Client: The target is a TrfB transcriptional repressor domain-containing protein from Gammaproteobacteria, and its site features a lone tryptophan on a strand.

Target sequence: MAQKNRITEAEWTQLLPHMATLAHITTDIGYSVLVKGEKASDVAARVGRSKQNISSTAKRIWDLYQNTTLHTEDGEALQLVQVWIPEKLAKKVLAEAAKYSVNKNTVAE

Starting minibinder, 65 residues: MKLIKVSVLIQKRPDKSGRYPVQIVFIDKKGRQIGYFDNPALRPKKRPKNKKDVLEYLIEIAKRQ

Predicted structure:
Amino acid sequence: MAQKNRITEAEWTQLLPHMATLAHITTDIGYSVLVKGEKASDVAARVGRSKQNISSTAKRIWDLYQNTTLHTEDGEALQLVQVWIPEKLAKKVLAEAAKYSVNKNTVAE
Amino acid sequence: MKLIKVSVLIQKRPDKSGRYPVQIVFIDKKGRQIGYFDNPALRPKKRPKNKKDVLEYLIEIAKRQ
């Protein structure tokens, strides 16, 4: 039995841009298993897939995590804050941000 | 009204310009990333410490529209 493979919420947030091409169900499974620490059998029952499928899916994301360089400027710990905002506000923020950067991240609409 | 989850990673120590680096991911209710930025020009001068601070920061950016 290997050690429990876990990803912190902050690490997950940093990893999300690198998962932009993955199917939503794939990232949902990865979050459930690796971040929330749910058992593969419980996730399998909830999403209607085999335990083996859940485990291999989580392994794909674990491998991505291990191959992705995560950064912090100046090496300090990052503080995570999460907030829900209206879509209209989010679109305005993203539109303003686009004026300063062109990168690989996806911008909806 | 549709809601978007915004995950903000905030560095506690400012950069050399005195601004706080942030990485911001926008996620819809289905869990899909719909946007992201970490642009140095938009780094806040006051470190956001809570949801209110983050909301004010986002509103300030939106006002530049």

Consultant: That is target Trp84, on the strand that pairs with the binder's first strand. The structures and binding effects here are all computed, so however reasonable they look, none is a measurement. Residues belong to the binder unless I assign them to the target.

Client: True or false: the M1S and Q11G variant binds less tightly than the starting design.

Consultant: False; predicted binding is roughly equal, so the start remains the parent sequence. Ser1 gives up methionine's contact with target Pro86, and Gly11 loses glutamine's hydrogen bond to the target's Glu73 backbone. New salt bridges from Lys12 and Arg13 to that acidic target loop may compensate.

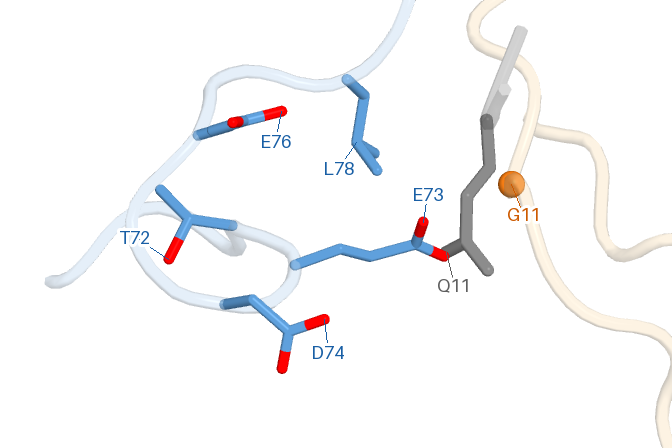
Q11G beside target Glu73, Glu76 and Leu78, with the old side chain gray, the new one orange and target residues blue. In every panel, a dashed line is a polar contact in that particular model; the text counts only contacts that most of the models share.

Client: Do I10T and Q23E hurt binding?

Consultant: Yes, they are predicted to hurt. Thr10 keeps the backbone bond to target Gln79, but this smaller, polar residue no longer rests against target Val81. Glu23 loses glutamine's hydrogen bond to target Gln14. Either substitution could be responsible.

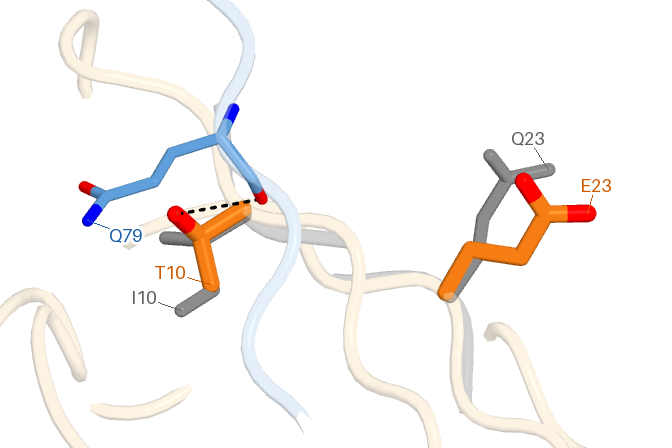
I10T and Q23E with target Gln79, the old binder overlaid on the new pose.

Client: Say we combine I10T with Q33M. Gain, loss, or no real change?

Consultant: A predicted gain, making this the parent sequence. Thr10 behaves as before. Loop residue Gln33 only grazed target Leu16 and Pro17, whereas methionine lies against both and Ala20. A flexible hydrophobic side chain plausibly suits that nonpolar patch, though it isn't tested alone.

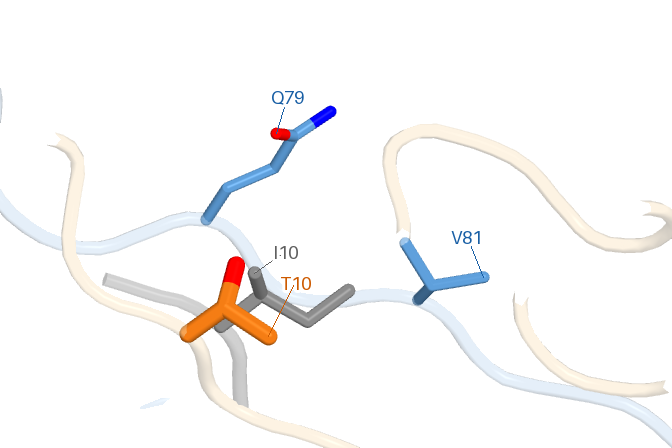
I10T next to target Gln79 and Val81.

Client: Help me understand how V6L and K49H affect recognition.

Consultant: Recognition suffers in the prediction. Leu6 still pairs with target Val83 and touches Ile85, while His49 keeps the loop's backbone bond to target Gln79. Elsewhere, Asn39 swaps its bond from target Tyr100 to Ala97. The contacts offer no clear cause.

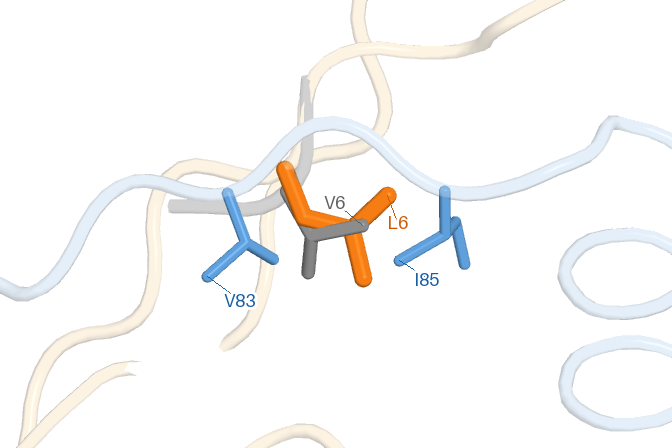
V6L with target Val83 and Ile85.

Client: Is binding preserved with R32S and R47L?

Consultant: No, it is predicted to fall. Arg32 leans on target His24, which the short serine hardly reaches. Loop position 47 only brushes target Gln79 either way. Both substitutions also remove positive charge, which might matter beside the target's acidic residues.

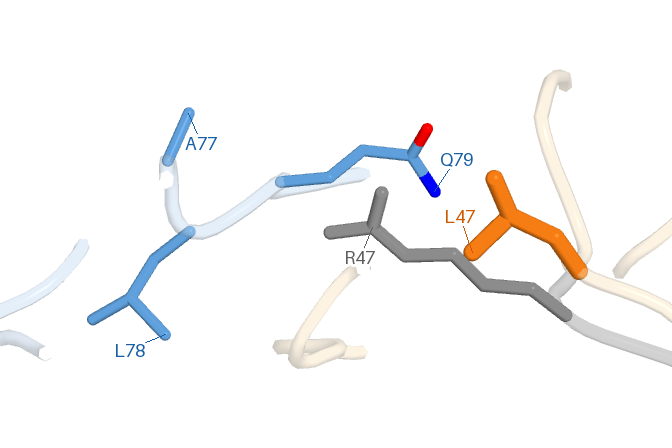
R47L near target Ala77, Leu78 and Gln79.

Client: Do I4M and S7H do anything at all?

Consultant: Yes, they weaken modelled binding. Met4 retains isoleucine's contacts with target Ile85, Glu87 and Ala90. His7 keeps serine's hydrogen bond to target Gln82 but trades the target's Thr13 for Leu80. Several distant contacts disappear, perhaps because the changed shapes shift the paired strands.

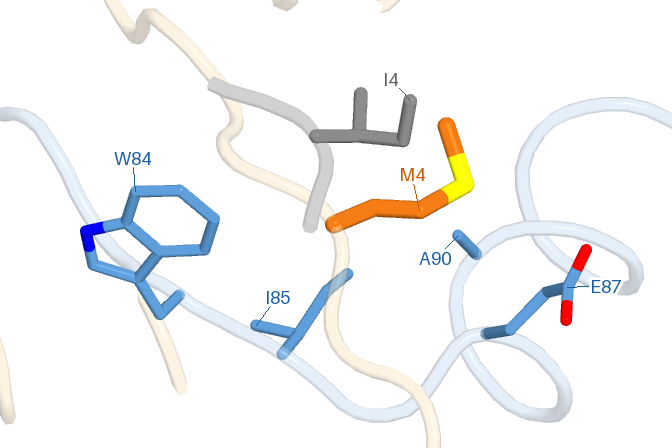
I4M among target Trp84, Ile85, Glu87 and Ala90.

Client: True or false: the M1S and L9I variant binds less tightly than the parent sequence.

Consultant: False; it is predicted to bind more tightly and becomes the parent sequence. Ser1 again releases target Pro86. Ile9 adds target Thr13 and Leu78 to leucine's contacts with Ala10, Gln14 and Leu80, while Lys12 and Arg13 engage the acidic target loop. Either change in contacts could contribute.

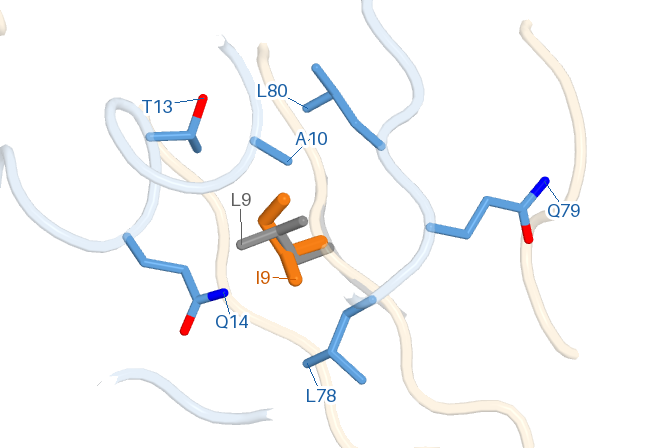
L9I among target Ala10, Thr13, Gln14, Leu78 and Leu80.

Client: Do I9L and Q23E hurt?

Consultant: Yes, predicted binding drops. Leu9 loses target Leu78, and Glu23 leaves target Gln14 to hydrogen-bond with His71. Lys12 and Arg13 lose their bonds to the target's Glu73, and Lys12 its salt bridge to target Glu76, so the rearranged loop may be the cost.

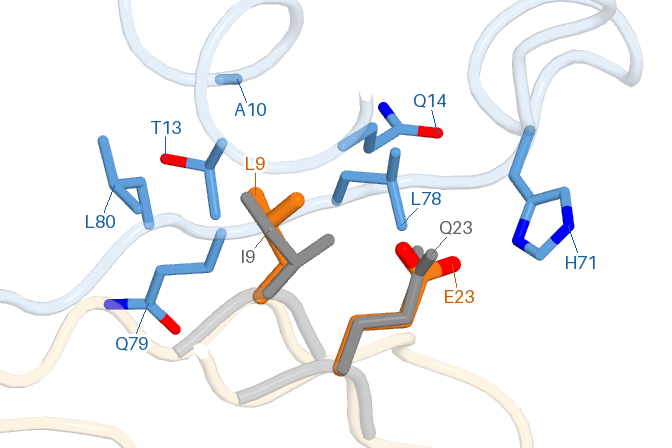
I9L and Q23E with target Gln14, His71, Leu78 and Leu80.

Client: Say we introduce V6R and S7T. Gain, loss, or no real change?

Consultant: A large predicted loss. Val6 pairs with target Val83 and nestles against Ile85; arginine does neither, touching target Gln82 instead. Thr7 takes over the Val83 pairing. That suggests the strand slips out of register, perhaps to avoid burying a charge.

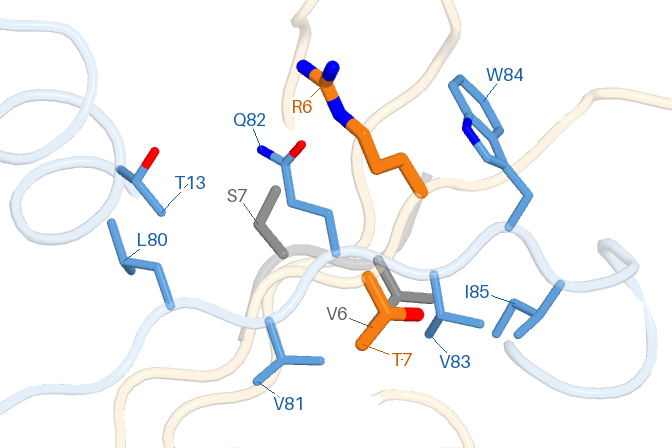
V6R and S7T along target Gln82, Val83, Trp84 and Ile85.

Client: How do S7T and F26Y affect recognition?

Consultant: Predicted recognition suffers badly. Thr7 keeps serine's contacts and adds target Leu80. On the second strand, Tyr26 meets target Ala90, Val93 and Leu94 as phenylalanine does, but brings a hydroxyl to a greasy surface. That could be costly, although S7T appears in both steep declines and may share the blame.

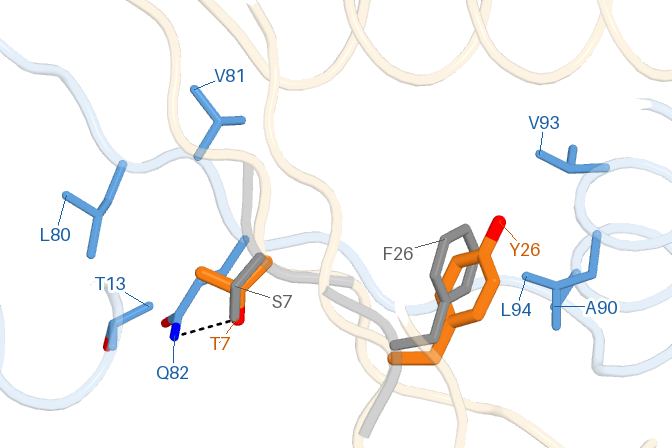
S7T and F26Y with target Thr13, Gln82, Ala90, Val93 and Leu94.

Client: Is binding preserved with V25H and K51Q?

Consultant: No, the prediction is weaker. His25 keeps valine's contacts with target Thr13 and Pro17, adding Leu16 and a hydrogen bond to the Thr13 backbone. In the helix, Gln51 swaps packing on target Gln82 for a bond to its backbone. Those bonds may not repay burying polar groups, and Ser7 and Ile9 each lose a contact.

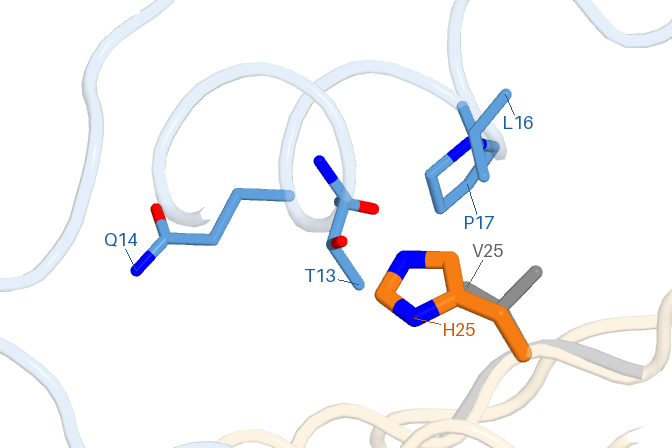
V25H beside target Thr13, Leu16 and Pro17.

Client: Do I9L and Q11G do anything at all?

Consultant: Yes, they strengthen predicted binding, giving a new parent sequence. Leu9 keeps all of isoleucine's partners, while Gly11 largely lets go of target Leu78. The contacts don't explain the gain. Glycine may ease the turn after the strand, but Q11G brought no net benefit alongside M1S, so context seems to matter.

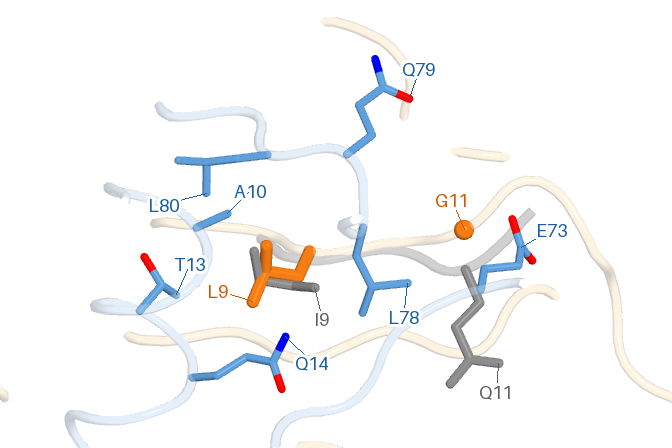
I9L and Q11G with target Thr13, Gln14, Glu73, Leu78 and Leu80.

Client: True or false: the R47K and A62R variant binds less tightly than the parent sequence.

Consultant: True, as modelled. Lys47 loses the hydrogen bond arginine now makes to target Gln79. In the helix, Arg62 adds target Leu89 but places a positive charge by target Lys92, where alanine is small and neutral. Either could be unfavorable.

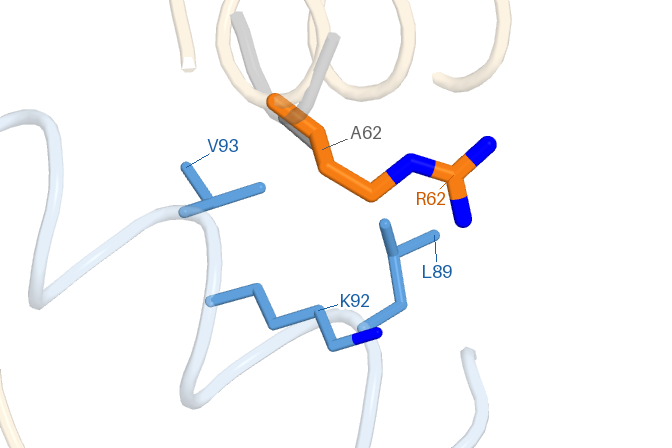
A62R near target Leu89, Lys92 and Val93.

Client: Do Q23E and R32K hurt?

Consultant: No, predicted binding is essentially unchanged, and the parent sequence stays. Glu23 again exchanges target Gln14 for His71, and Lys32 preserves arginine's contact with target His24. Glutamate at 23 therefore seems tolerable in some settings.

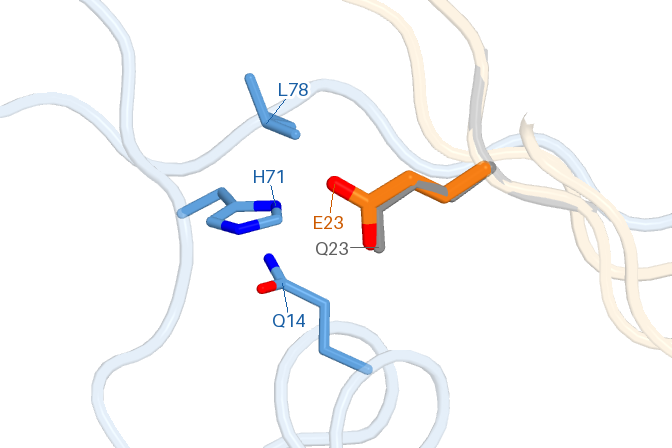
Q23E with target Gln14, His71 and Leu78.

Client: Say we put in L9R and R13H. Gain, loss, or no real change?

Consultant: A steep computed loss. Arg9 abandons target Ala10 and Thr13 and reaches the target's Leu70 backbone. His13 loses arginine's salt bridge to target Asp74 and backbone bond to Glu73. Charging a hydrophobic anchor while loosening the loop probably explains it.

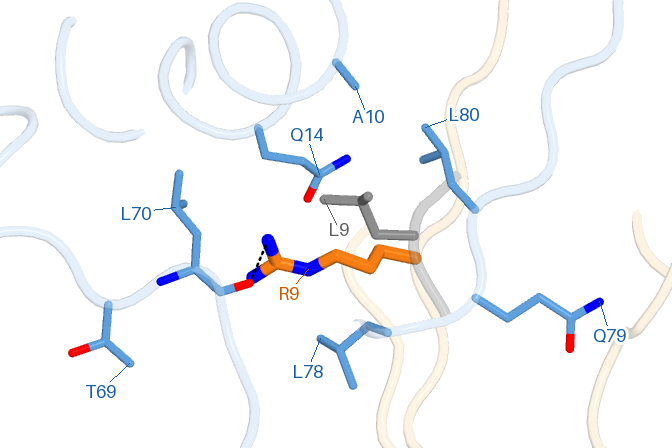
L9R among target Ala10, Gln14, Leu70, Leu78 and Leu80.

Client: What do I4M and A62S do to recognition?

Consultant: It is expected to suffer. Met4 keeps its pairing with target Ile85 but loses contact with Glu87. Ser62 still touches target Lys92, though serine favors helices less than alanine. Both variants containing I4M decline, hinting that branched isoleucine suits this strand better.

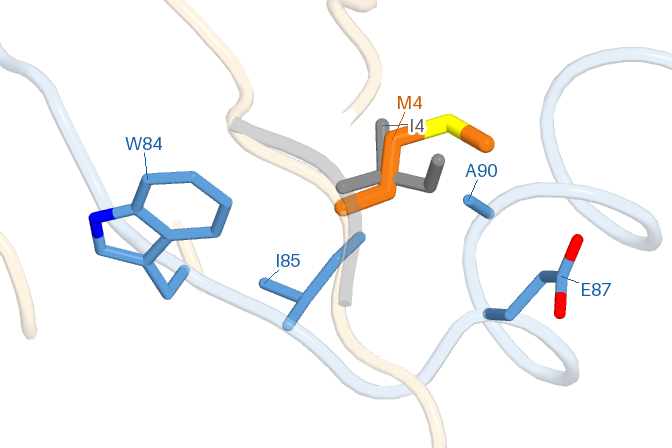
I4M beside target Ile85, Glu87 and Ala90.

Client: Is binding preserved with V54L and R64E?

Consultant: No, predicted binding falls sharply. Leu54 adds target Gln82 to valine's contacts with Val81 and Val83, possibly crowding the helix against that strand. Arg64 rests on target Glu96; glutamate withdraws, plausibly repelled, and Ile61 loses that partner too.

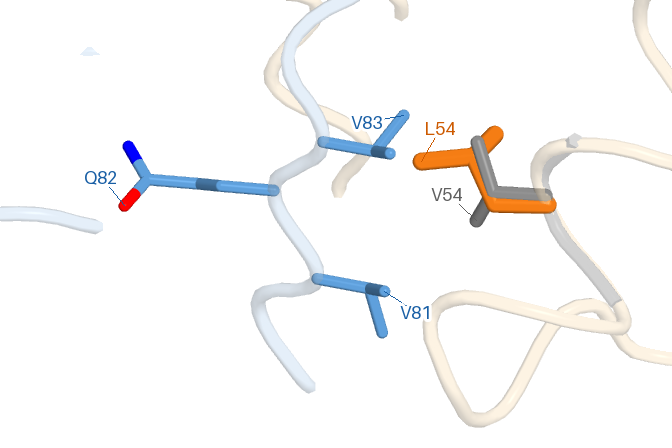
V54L against target Val81, Gln82 and Val83.

Client: Do V8M and I34T do anything at all?

Consultant: Yes, they greatly weaken predicted binding. Met8 retains valine's backbone pairing with target Val81. On the third strand, Thr34 loses isoleucine's backbone bond to target Val107 and most contact with Leu94, and Tyr36 unpairs from target Asn105. A weakened hydrophobic anchor is plausible, though the longer methionine may also fit poorly.

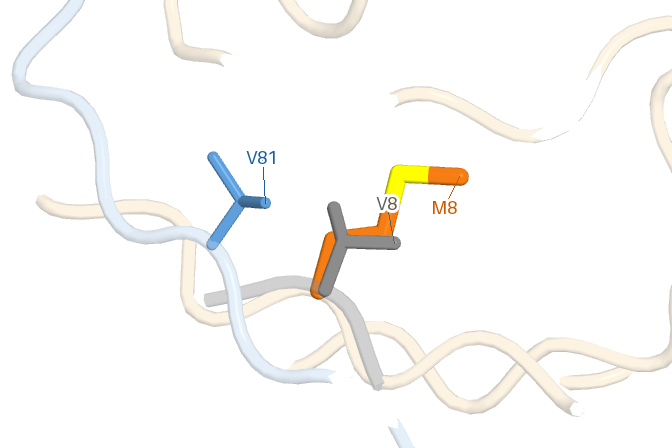
V8M opposite target Val81.

Client: True or false: the K2L and F37M variant binds less tightly than the parent sequence.

Consultant: True, and by a wide predicted margin. Leu2 keeps lysine's contacts with target Glu87 but removes a complementary charge. Phe37 spans target Val93 and Ala97, whereas methionine reaches only Ala97, suggesting the broad ring covers that helix better.

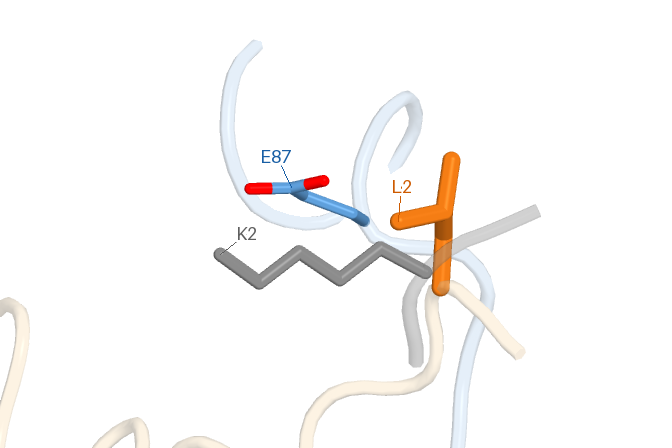
K2L beside target Glu87.

Client: Which design comes out best overall?

Consultant: The one carrying M1S, I10T, Q11G and Q33M, with position 9 back to leucine. It is predicted to bind far better than the start, with a confidently modelled interface.

Final sequence: SKLIKVSVLTGKRPDKSGRYPVQIVFIDKKGRMIGYFDNPALRPKKRPKNKKDVLEYLIEIAKRQ

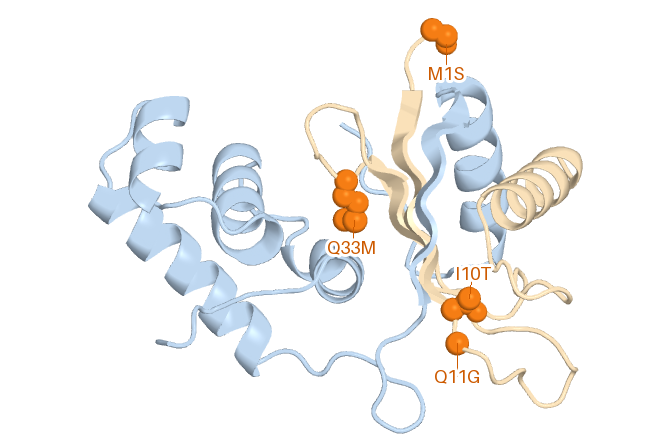
The final complex, with the target pale blue, the binder pale orange and side chains differing from the start as orange spheres.

Client: So what does this target want from a binder?

Consultant: The predictions favor a strand paired in register with target Gln79 through Ile85, carrying Ile4, Val6 and Val8, a small Ser7, and leucine or isoleucine at 9. They favor Phe26, Ile34 and Phe37 against the target helix around Val93 and Leu94, with Val25 and Met33 by target Pro17. Compact Val54 and Ala62 suit the binder's helix, as do arginines at 13 and 64 facing target Asp74 and Glu96.

They disfavor charges at 6 and 9, polar groups on the hydrophobic faces, extra bulk along the paired strands, and like charges meeting. Because the substitutions come in pairs, each individual preference remains an inference.